User: The target is a putative bacterial 4-hydroxy-4-methyl-2-oxoglutarate aldolase, and the binder is an 87-residue minibinder. How does the starting design sit on it?

Target sequence: MYLTEKVRKEFLKLPTGNIADNNNLVPNQGVMDTVIKPVDSKMKMIGRAFTAKCFPGDNLALHQAIYAAKPGDVLILDLHGYINAGHFGDIMATACKLHGLAGVVIDGSCRDAEDIKKLGFPVFSRGFNPSGTVKESLAQLDVPVRCGGIQIKPGDIIVGDCDGVVVIPKEYEDKVFEKALAKFNHEVEVIKKLEQGKTTLEIYGFDKIIKEKSTLETV

Starting binder: GEAETRREITRRAYARQMAIFQEEDEWSAELEREFYRLLRDGGSEEAFRANRRKEREEDREHRREMAEVVRQHRAALREARRAARRS

Predicted starting complex, target first:
Amino acid sequence: MYLTEKVRKEFLKLPTGNIADNNNLVPNQGVMDTVIKPVDSKMKMIGRAFTAKCFPGDNLALHQAIYAAKPGDVLILDLHGYINAGHFGDIMATACKLHGLAGVVIDGSCRDAEDIKKLGFPVFSRGFNPSGTVKESLAQLDVPVRCGGIQIKPGDIIVGDCDGVVVIPKEYEDKVFEKALAKFNHEVEVIKKLEQGKTTLEIYGFDKIIKEKSTLETV
Amino acid sequence: GEAETRREITRRAYARQMAIFQEEDEWSAELEREFYRLLRDGGSEEAFRANRRKEREEDREHRREMAEVVRQHRAALREARRAARRS
């Protein structure tokens, strides 16, 4: 799959929940740790992973990774869950935006939340910490990493919204996209039925299941 | 001097972190292979859940180890700075 602007727009319509539901051929359905959230709930992103395996509390390699990634990529910064430093701030977010990156996922803490919200560039992290970093060592770039509890290979599709981040391996991207789109369209029809007064029990057949379970429990 | 001492402290700390990265790569690859073996062979729901539980525990231990190495690194840098001021 080539991520044209049209394909990116179609992906961005899909809630991460619809993607995850149809990502069963991937460990944990590709869902990152719950704590990985966007700085602003309005932030959405789609792009191919450019990965960096970094040293916690040291952000020199993060600066390097910004420019090693290609426009349209999502930068995956593996800081090993370290939350006692603000690894990524508004200057780096501005640099990412100007370089044309689609977003950043930080397996660690960032800072400058208010300025990043104003900038509108998608940043996902484990939270916020105002402490500084050192700049002493480079990292391994463009290699498999773990981020948010999920193994990520370079070039995997990364999708993020207010619910979190889902990783789609390249091998399954077409199938996952097709199934997620079908689920999304089905849910649009379900909502129309709810607006007409139908219940979820009727639509999904739960009333039958509930009746069966209630009958068995009278023993 | 102090700069050389700090570089050596940092080199040692990052060597420890590199060893932990390699351990992470090893258990992560093992758990991924097991996942795809279960998928290929039609593994039970319980087997998939067990694989995920082990993955979460390894992640937790990795983070604990990394945090301790970083803490010790910072403490050693503080001690080196104090020692330089006494000389």

Model: Two binder helices lie across the target. Helix 1 sets Y14, Q17, M18 and F21 around target F55, then runs past target R146 to the L25–P27 loop. Helix 2 returns along target N28, R146, H80 and Y82. All structures and binding effects here are computed, not measured.

User: True or false: R52K would cost the binder some of its binding.

Model: True, predicted binding falls sharply. In helix 2, R52 rests against target N28 and hydrogen-bonds to it. Lysine keeps the charge but lacks arginine's flat, branched tip, which may matter here. The mutant cannot be placed reliably on the target, so its contacts offer no explanation. The starting design remains the parent sequence.

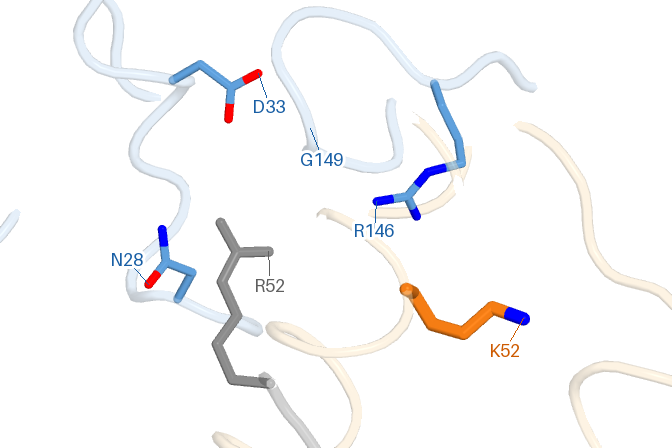
R52K laid onto the earlier pose near target N28 and R146, with the old side chain gray, the new one orange and target residues blue. Only one of the repeated predictions is pictured each time, with dashes for its possible hydrogen bonds; a bond that most other predictions lack is treated as absent in the text.

User: In which direction does F21Y+E55N+R56M+D59R push binding?

Model: Steeply downward, in the prediction. Binder Y21 hydrogen-bonds to the backbone of target C54 but leaves F55. Binder positions 55 and 59 both lose salt bridges to target R146, although N55 hydrogen-bonds to it. R59 pairs with target D33 but sits near the positive R126 and R146. Position 56 has no lasting contact either way. Repulsion and lost ring packing may both contribute.

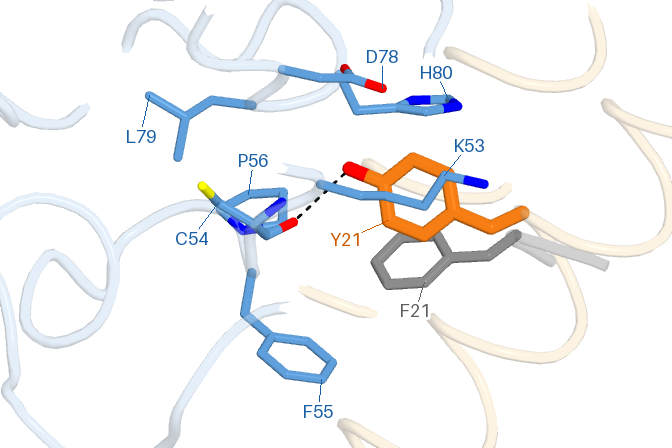
F21Y beside target K53, C54, F55 and H80.

User: With E55S, would the binder hold the target more firmly?

Model: Yes, it is predicted to hold more firmly. This helix 2 position trades packing and a salt bridge with target R146 for a hydrogen bond, and binder R52 no longer lies close to that positive side chain. The small serine may allow an arrangement with less repulsion. This mutant becomes the parent sequence.

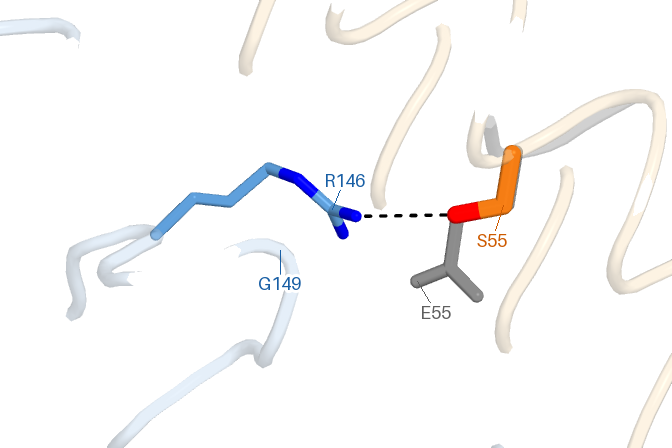
E55S beside target R146 and G149.

User: Consider M18K+F21L+E32Q+H62I. Does it raise, lower or preserve binding?

Model: It greatly lowers modelled binding. K18 only grazes target F55, where methionine packs, while L21 keeps phenylalanine's partners. Q32 exchanges a salt bridge with target K153 for packing against Q151, and I62 loses histidine's hydrogen bond and packing with target H80. The losses may add up, but none can be singled out.

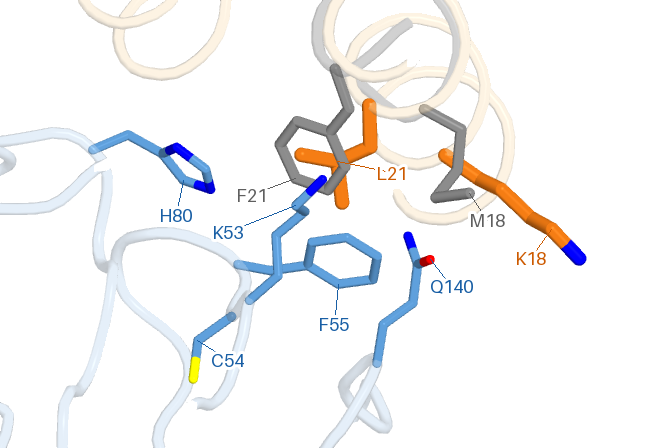
F21L and M18K near target K53, F55 and H80.

User: Is F35M bad news for binding?

Model: Neither good nor bad, by the prediction. In helix 1, F35 covers target L25, V26 and P27, whereas methionine reaches only P27. Binder Y36 and L39 pick up P27 and V26, perhaps compensating, although a few contacts elsewhere disappear. The parent sequence keeps F35.

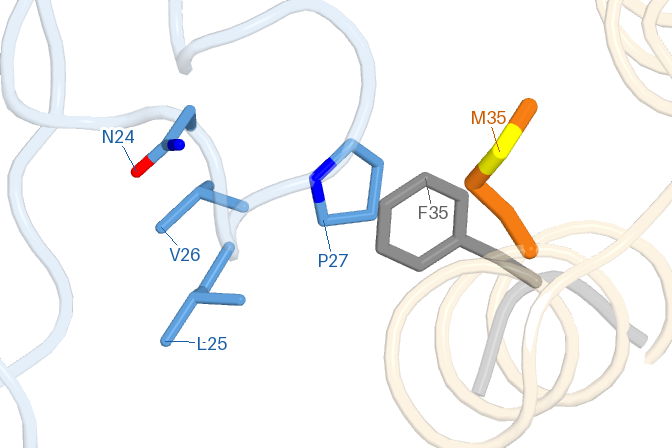
F35M against target L25, V26 and P27.

User: True or false: A13G+Y14Q+N51H+R71E would weaken binding.

Model: False; predicted binding improves. In helix 2, R71 has no stable partner, but E71 lies against target Y82 and hydrogen-bonds to Y82 and N84. Binder R74 also gains a bond to the N84 backbone. Q14 stays on target F55 and hydrogen-bonds to S137 instead of D58. Positions 13 and 51 make no lasting contact before or after. The new polar network is a plausible cause, though no substitution is isolated. All four join E55S in the parent sequence.

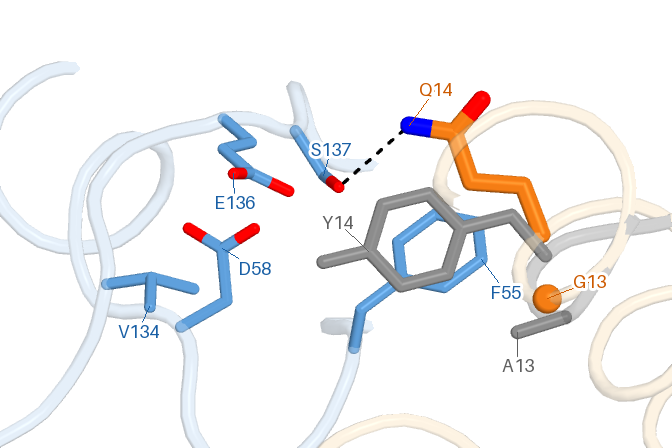
Y14Q and A13G near target F55, D58 and S137.

User: In which direction does R63N push binding?

Model: Nowhere much; computed binding stays put. R63, in helix 2, forms a salt bridge with target D33 and touches G81 and the positive R126. The shorter asparagine only skims this patch, so losing an attraction and a repulsion together may even out. R63 stays.

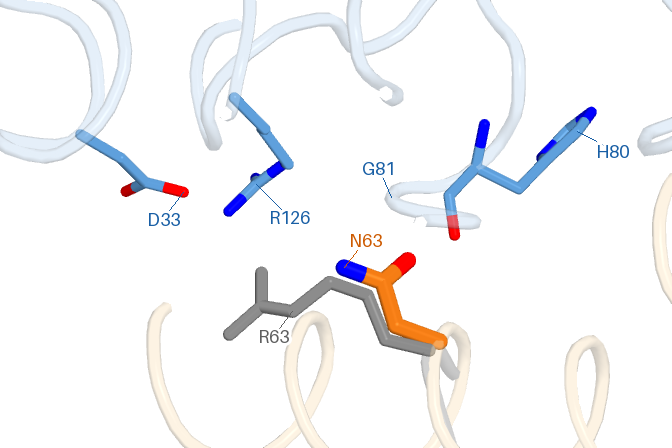
R63N near target D33, G81 and R126.

User: Would M18E+F21D+H62T+R74Q give a firmer hold?

Model: No, the expected hold is about as firm as before. Binder positions 14, 18 and 21 stop packing against target F55, T62 loses the hydrogen bond to target H80, and Q74 loses those to target Y82, N84 and G132. In return, D21 bonds to H80, binder Q17 bonds to the target C54 backbone, and binder M66 reaches F55. These gains do not clearly explain why so much loss is tolerated. The parent sequence is unchanged.

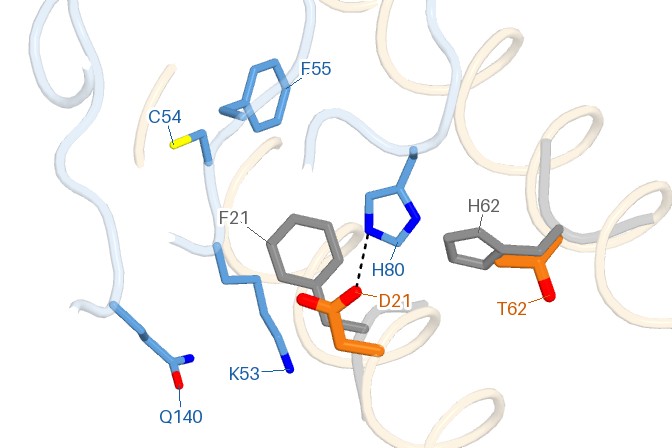
F21D and H62T near target K53, F55 and H80.

User: Consider S28V. Does it raise, lower or preserve binding?

Model: It roughly preserves predicted binding. S28, in helix 1, touches and hydrogen-bonds to target R146. Valine has no hydroxyl and leans on target Q151 instead, as does binder E32, which loses its salt bridge to target K153. New packing may offset the lost polar contacts. The substitution is not carried forward.

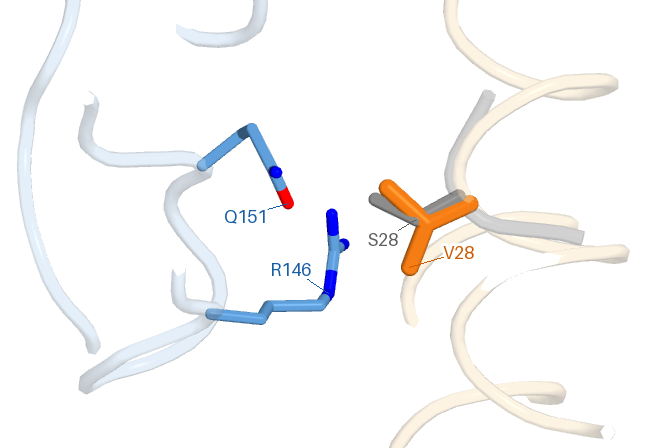
S28V beside target R146 and Q151.

User: Is F21D on its own bad news?

Model: Yes, modelled binding drops. The F21 ring nestles against target K53, F55 and H80, while the short, charged aspartate merely brushes K53 and H80. Binder T10 and Q14 also lose their contacts, despite new hydrogen bonds from Q17. The ring seems to help seat helix 1, although the same substitution is tolerated alongside M18E+H62T+R74Q, so context matters.

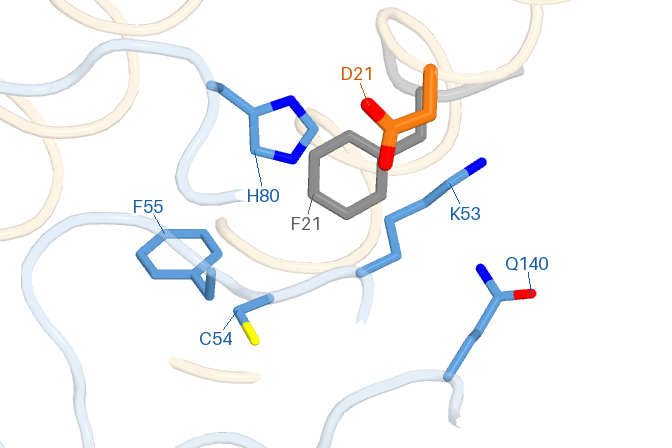
F21D near target K53, F55 and H80.

User: True or false: E24K+E32R+R74G+L77V would cost some binding.

Model: True, a loss is predicted. K24 turns a repulsion with target D78 into a salt bridge, which looks favorable. However, R32 faces the like-charged target K153 even as it pairs with E171, and G74 gives up arginine's hydrogen bonds to target Y82, N84 and G132. Position 77 remains marginal. The costs may outweigh any benefit from K24.

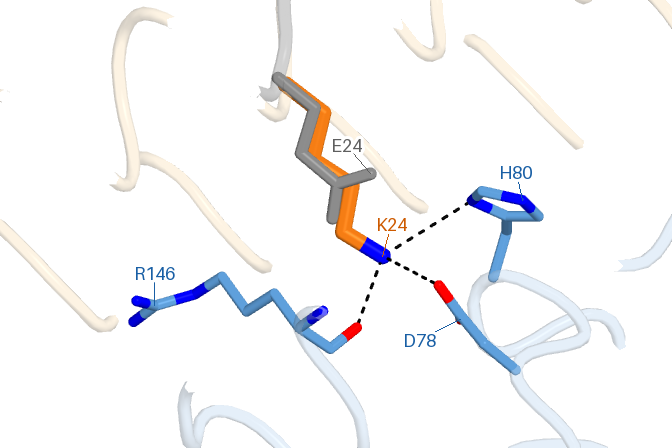
E24K beside target D78, H80 and R146.

User: Which way does M18E+F21H+E71R+R74H move binding?

Model: Far downward, as computed. H21 keeps target K53 and H80, but binder positions 14, 18 and 21 all lose their packing with target F55. In helix 2, R71 and H74 lose the hydrogen bonds to target Y82 and N84. The earlier tolerated mutant that also alters 18, 21 and 74 retains E71, which hints at its value, though the replacements differ too.

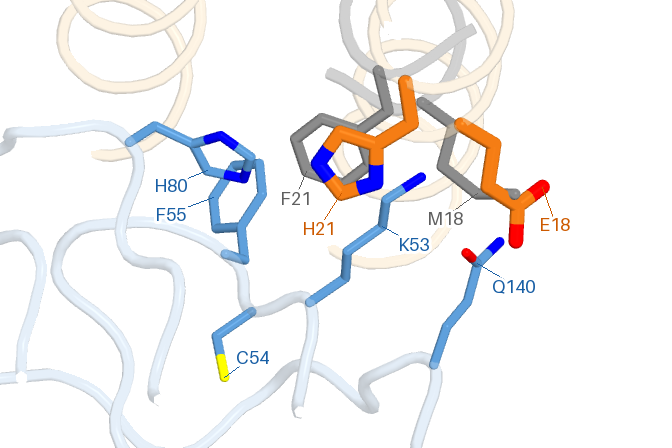
F21H and M18E near target K53, F55 and H80.

User: With T10R+F21G+D59W+V70S, would the binder grip more firmly?

Model: No, less firmly, according to the prediction. G21 has only a backbone hydrogen bond to target K53 in place of the ring's packing. W59 spreads over target D107, R146, G148 and G149 and bonds to D33, but forfeits the R146 salt bridge. R10 turns a hydrogen bond with target E136 into a salt bridge, while S70 keeps target Y82 and loses P56. Lost nonpolar packing and glycine's tendency to loosen helices may outweigh the gains.

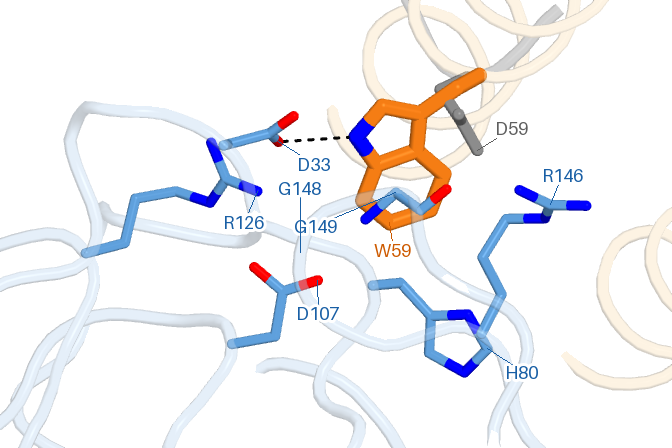
D59W among target D33, D107, R146, G148 and G149.

User: Consider R63E. Does binding rise, fall or hold?

Model: Predicted binding holds about level. Arginine is attracted to target D33 and repelled by R126, and glutamate reverses those relationships. This mixed patch appears to favor neither charge, and the parent sequence keeps R63.

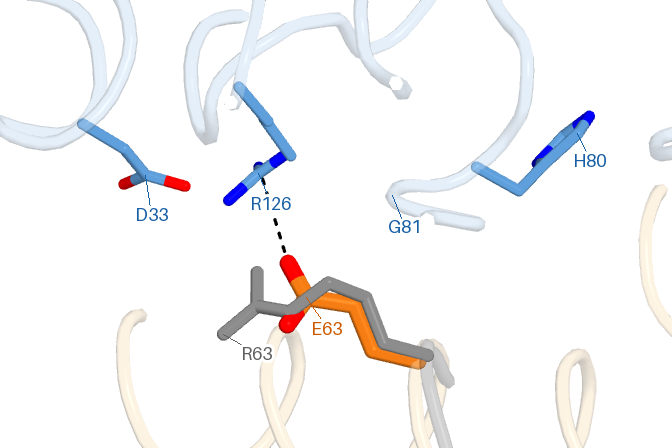
R63E near target D33 and R126.

User: Is R6V bad news for binding?

Model: No, little change is expected. Early in helix 1, R6 forms a salt bridge with target E136 that valine cannot make. Binder R81 pairs with E136 instead, which may cover the loss. R6 is retained.

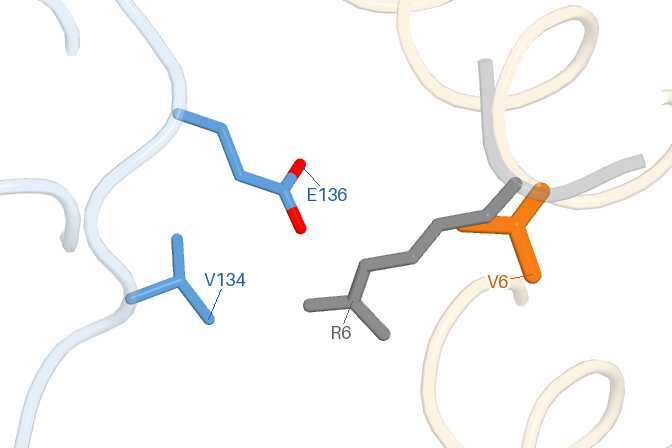
R6V near target V134 and E136.

User: True or false: M18A+Y36G+L39M+E71D would reduce binding.

Model: False; modelled binding is about the same. D71 keeps glutamate's hydrogen bonds to target Y82 and N84, suggesting that either acid fits. A18 and M39 only brush target F55 and L25, respectively, where their predecessors pack, and G36 loses already faint contacts. That packing seems dispensable in this combination. The parent sequence stands.

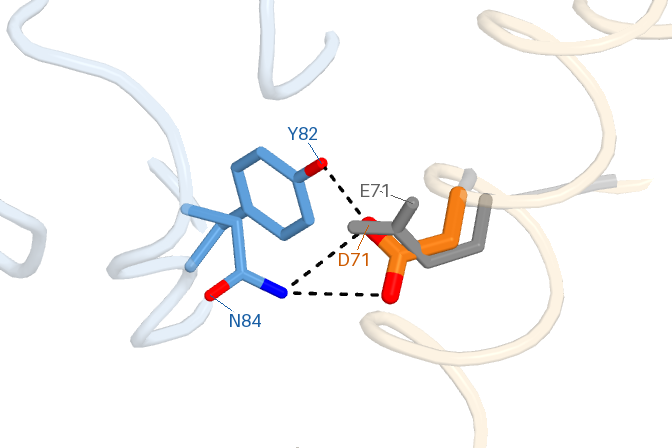
E71D beside target Y82 and N84.

User: In which direction does R63Q push binding?

Model: Neither way to speak of, in the prediction. Glutamine still rests on target G81 but drops both the D33 attraction and the R126 repulsion. As with asparagine and glutamate, this fits a position where the charge effects roughly cancel. It is not adopted.

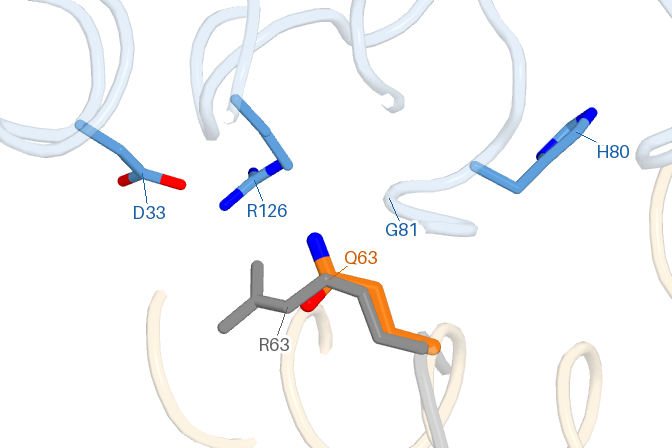
R63Q near target D33, G81 and R126.

User: Would R6H make the binder hold on more firmly?

Model: No, its predicted hold is much as before. Histidine replaces the salt bridge to target E136 with a hydrogen bond and packing. Since valine is also tolerated, position 6 seems to demand little, and R6 stays.

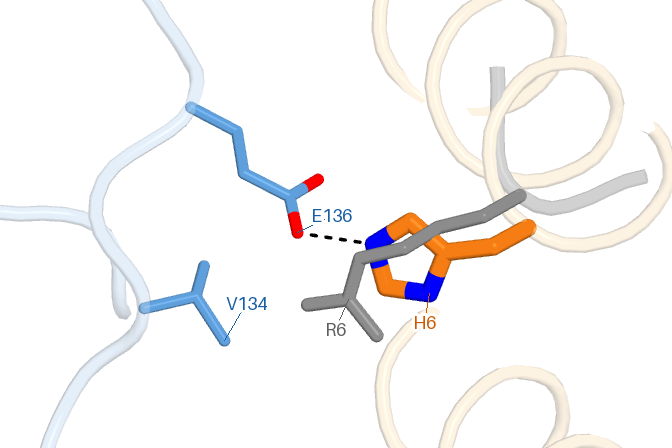
R6H near target V134 and E136.

User: Which design comes out best overall?

Model: The one carrying A13G+Y14Q+N51H+E55S+R71E. It has a confidently modelled interface and is predicted to bind better than the start.

Final binder: GEAETRREITRRGQARQMAIFQEEDEWSAELEREFYRLLRDGGSEEAFRAHRRKSREEDREHRREMAEVVEQHRAALREARRAARRS

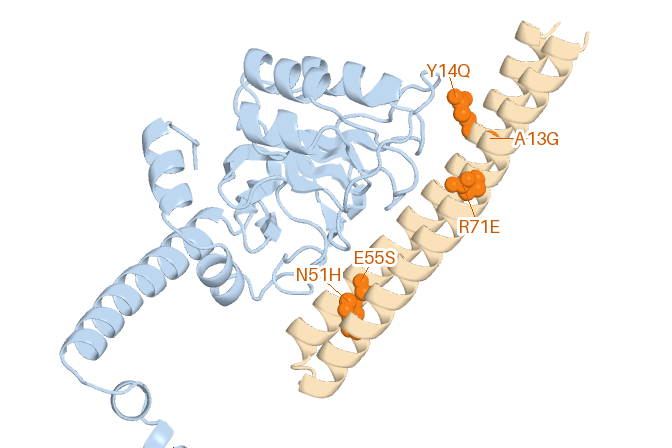
The final complex, with the target pale blue, the binder pale orange and side chains that differ from the start as orange spheres.

User: What does this target want from a binder?

Model: The predictions favor nonpolar packing around target F55, P56 and H80, flanked by polar contacts. Binder F21, M66 and V70 supply much of that packing. Phenylalanine is the safest choice at 21, since every mutant replacing it fares worse except one combination.

Along helix 2, they favor arginine at 52 against target N28 and a small serine at 55 beside target R146. The best design also has D59 paired with R146, H62 bonded to target H80, and an acid at 71 with R74 facing target Y82 and N84, though support for these comes only from combined substitutions. Binder positions 6, 28, 35 and 63 tolerate the alternatives tried.

The predictions argue against lysine at 52 and aspartate alone at 21. More tentatively, they disfavor positive residues at 59 or 32, next to target R146 or K153, and stripping the hydrogen bonds from 71 and 74 together.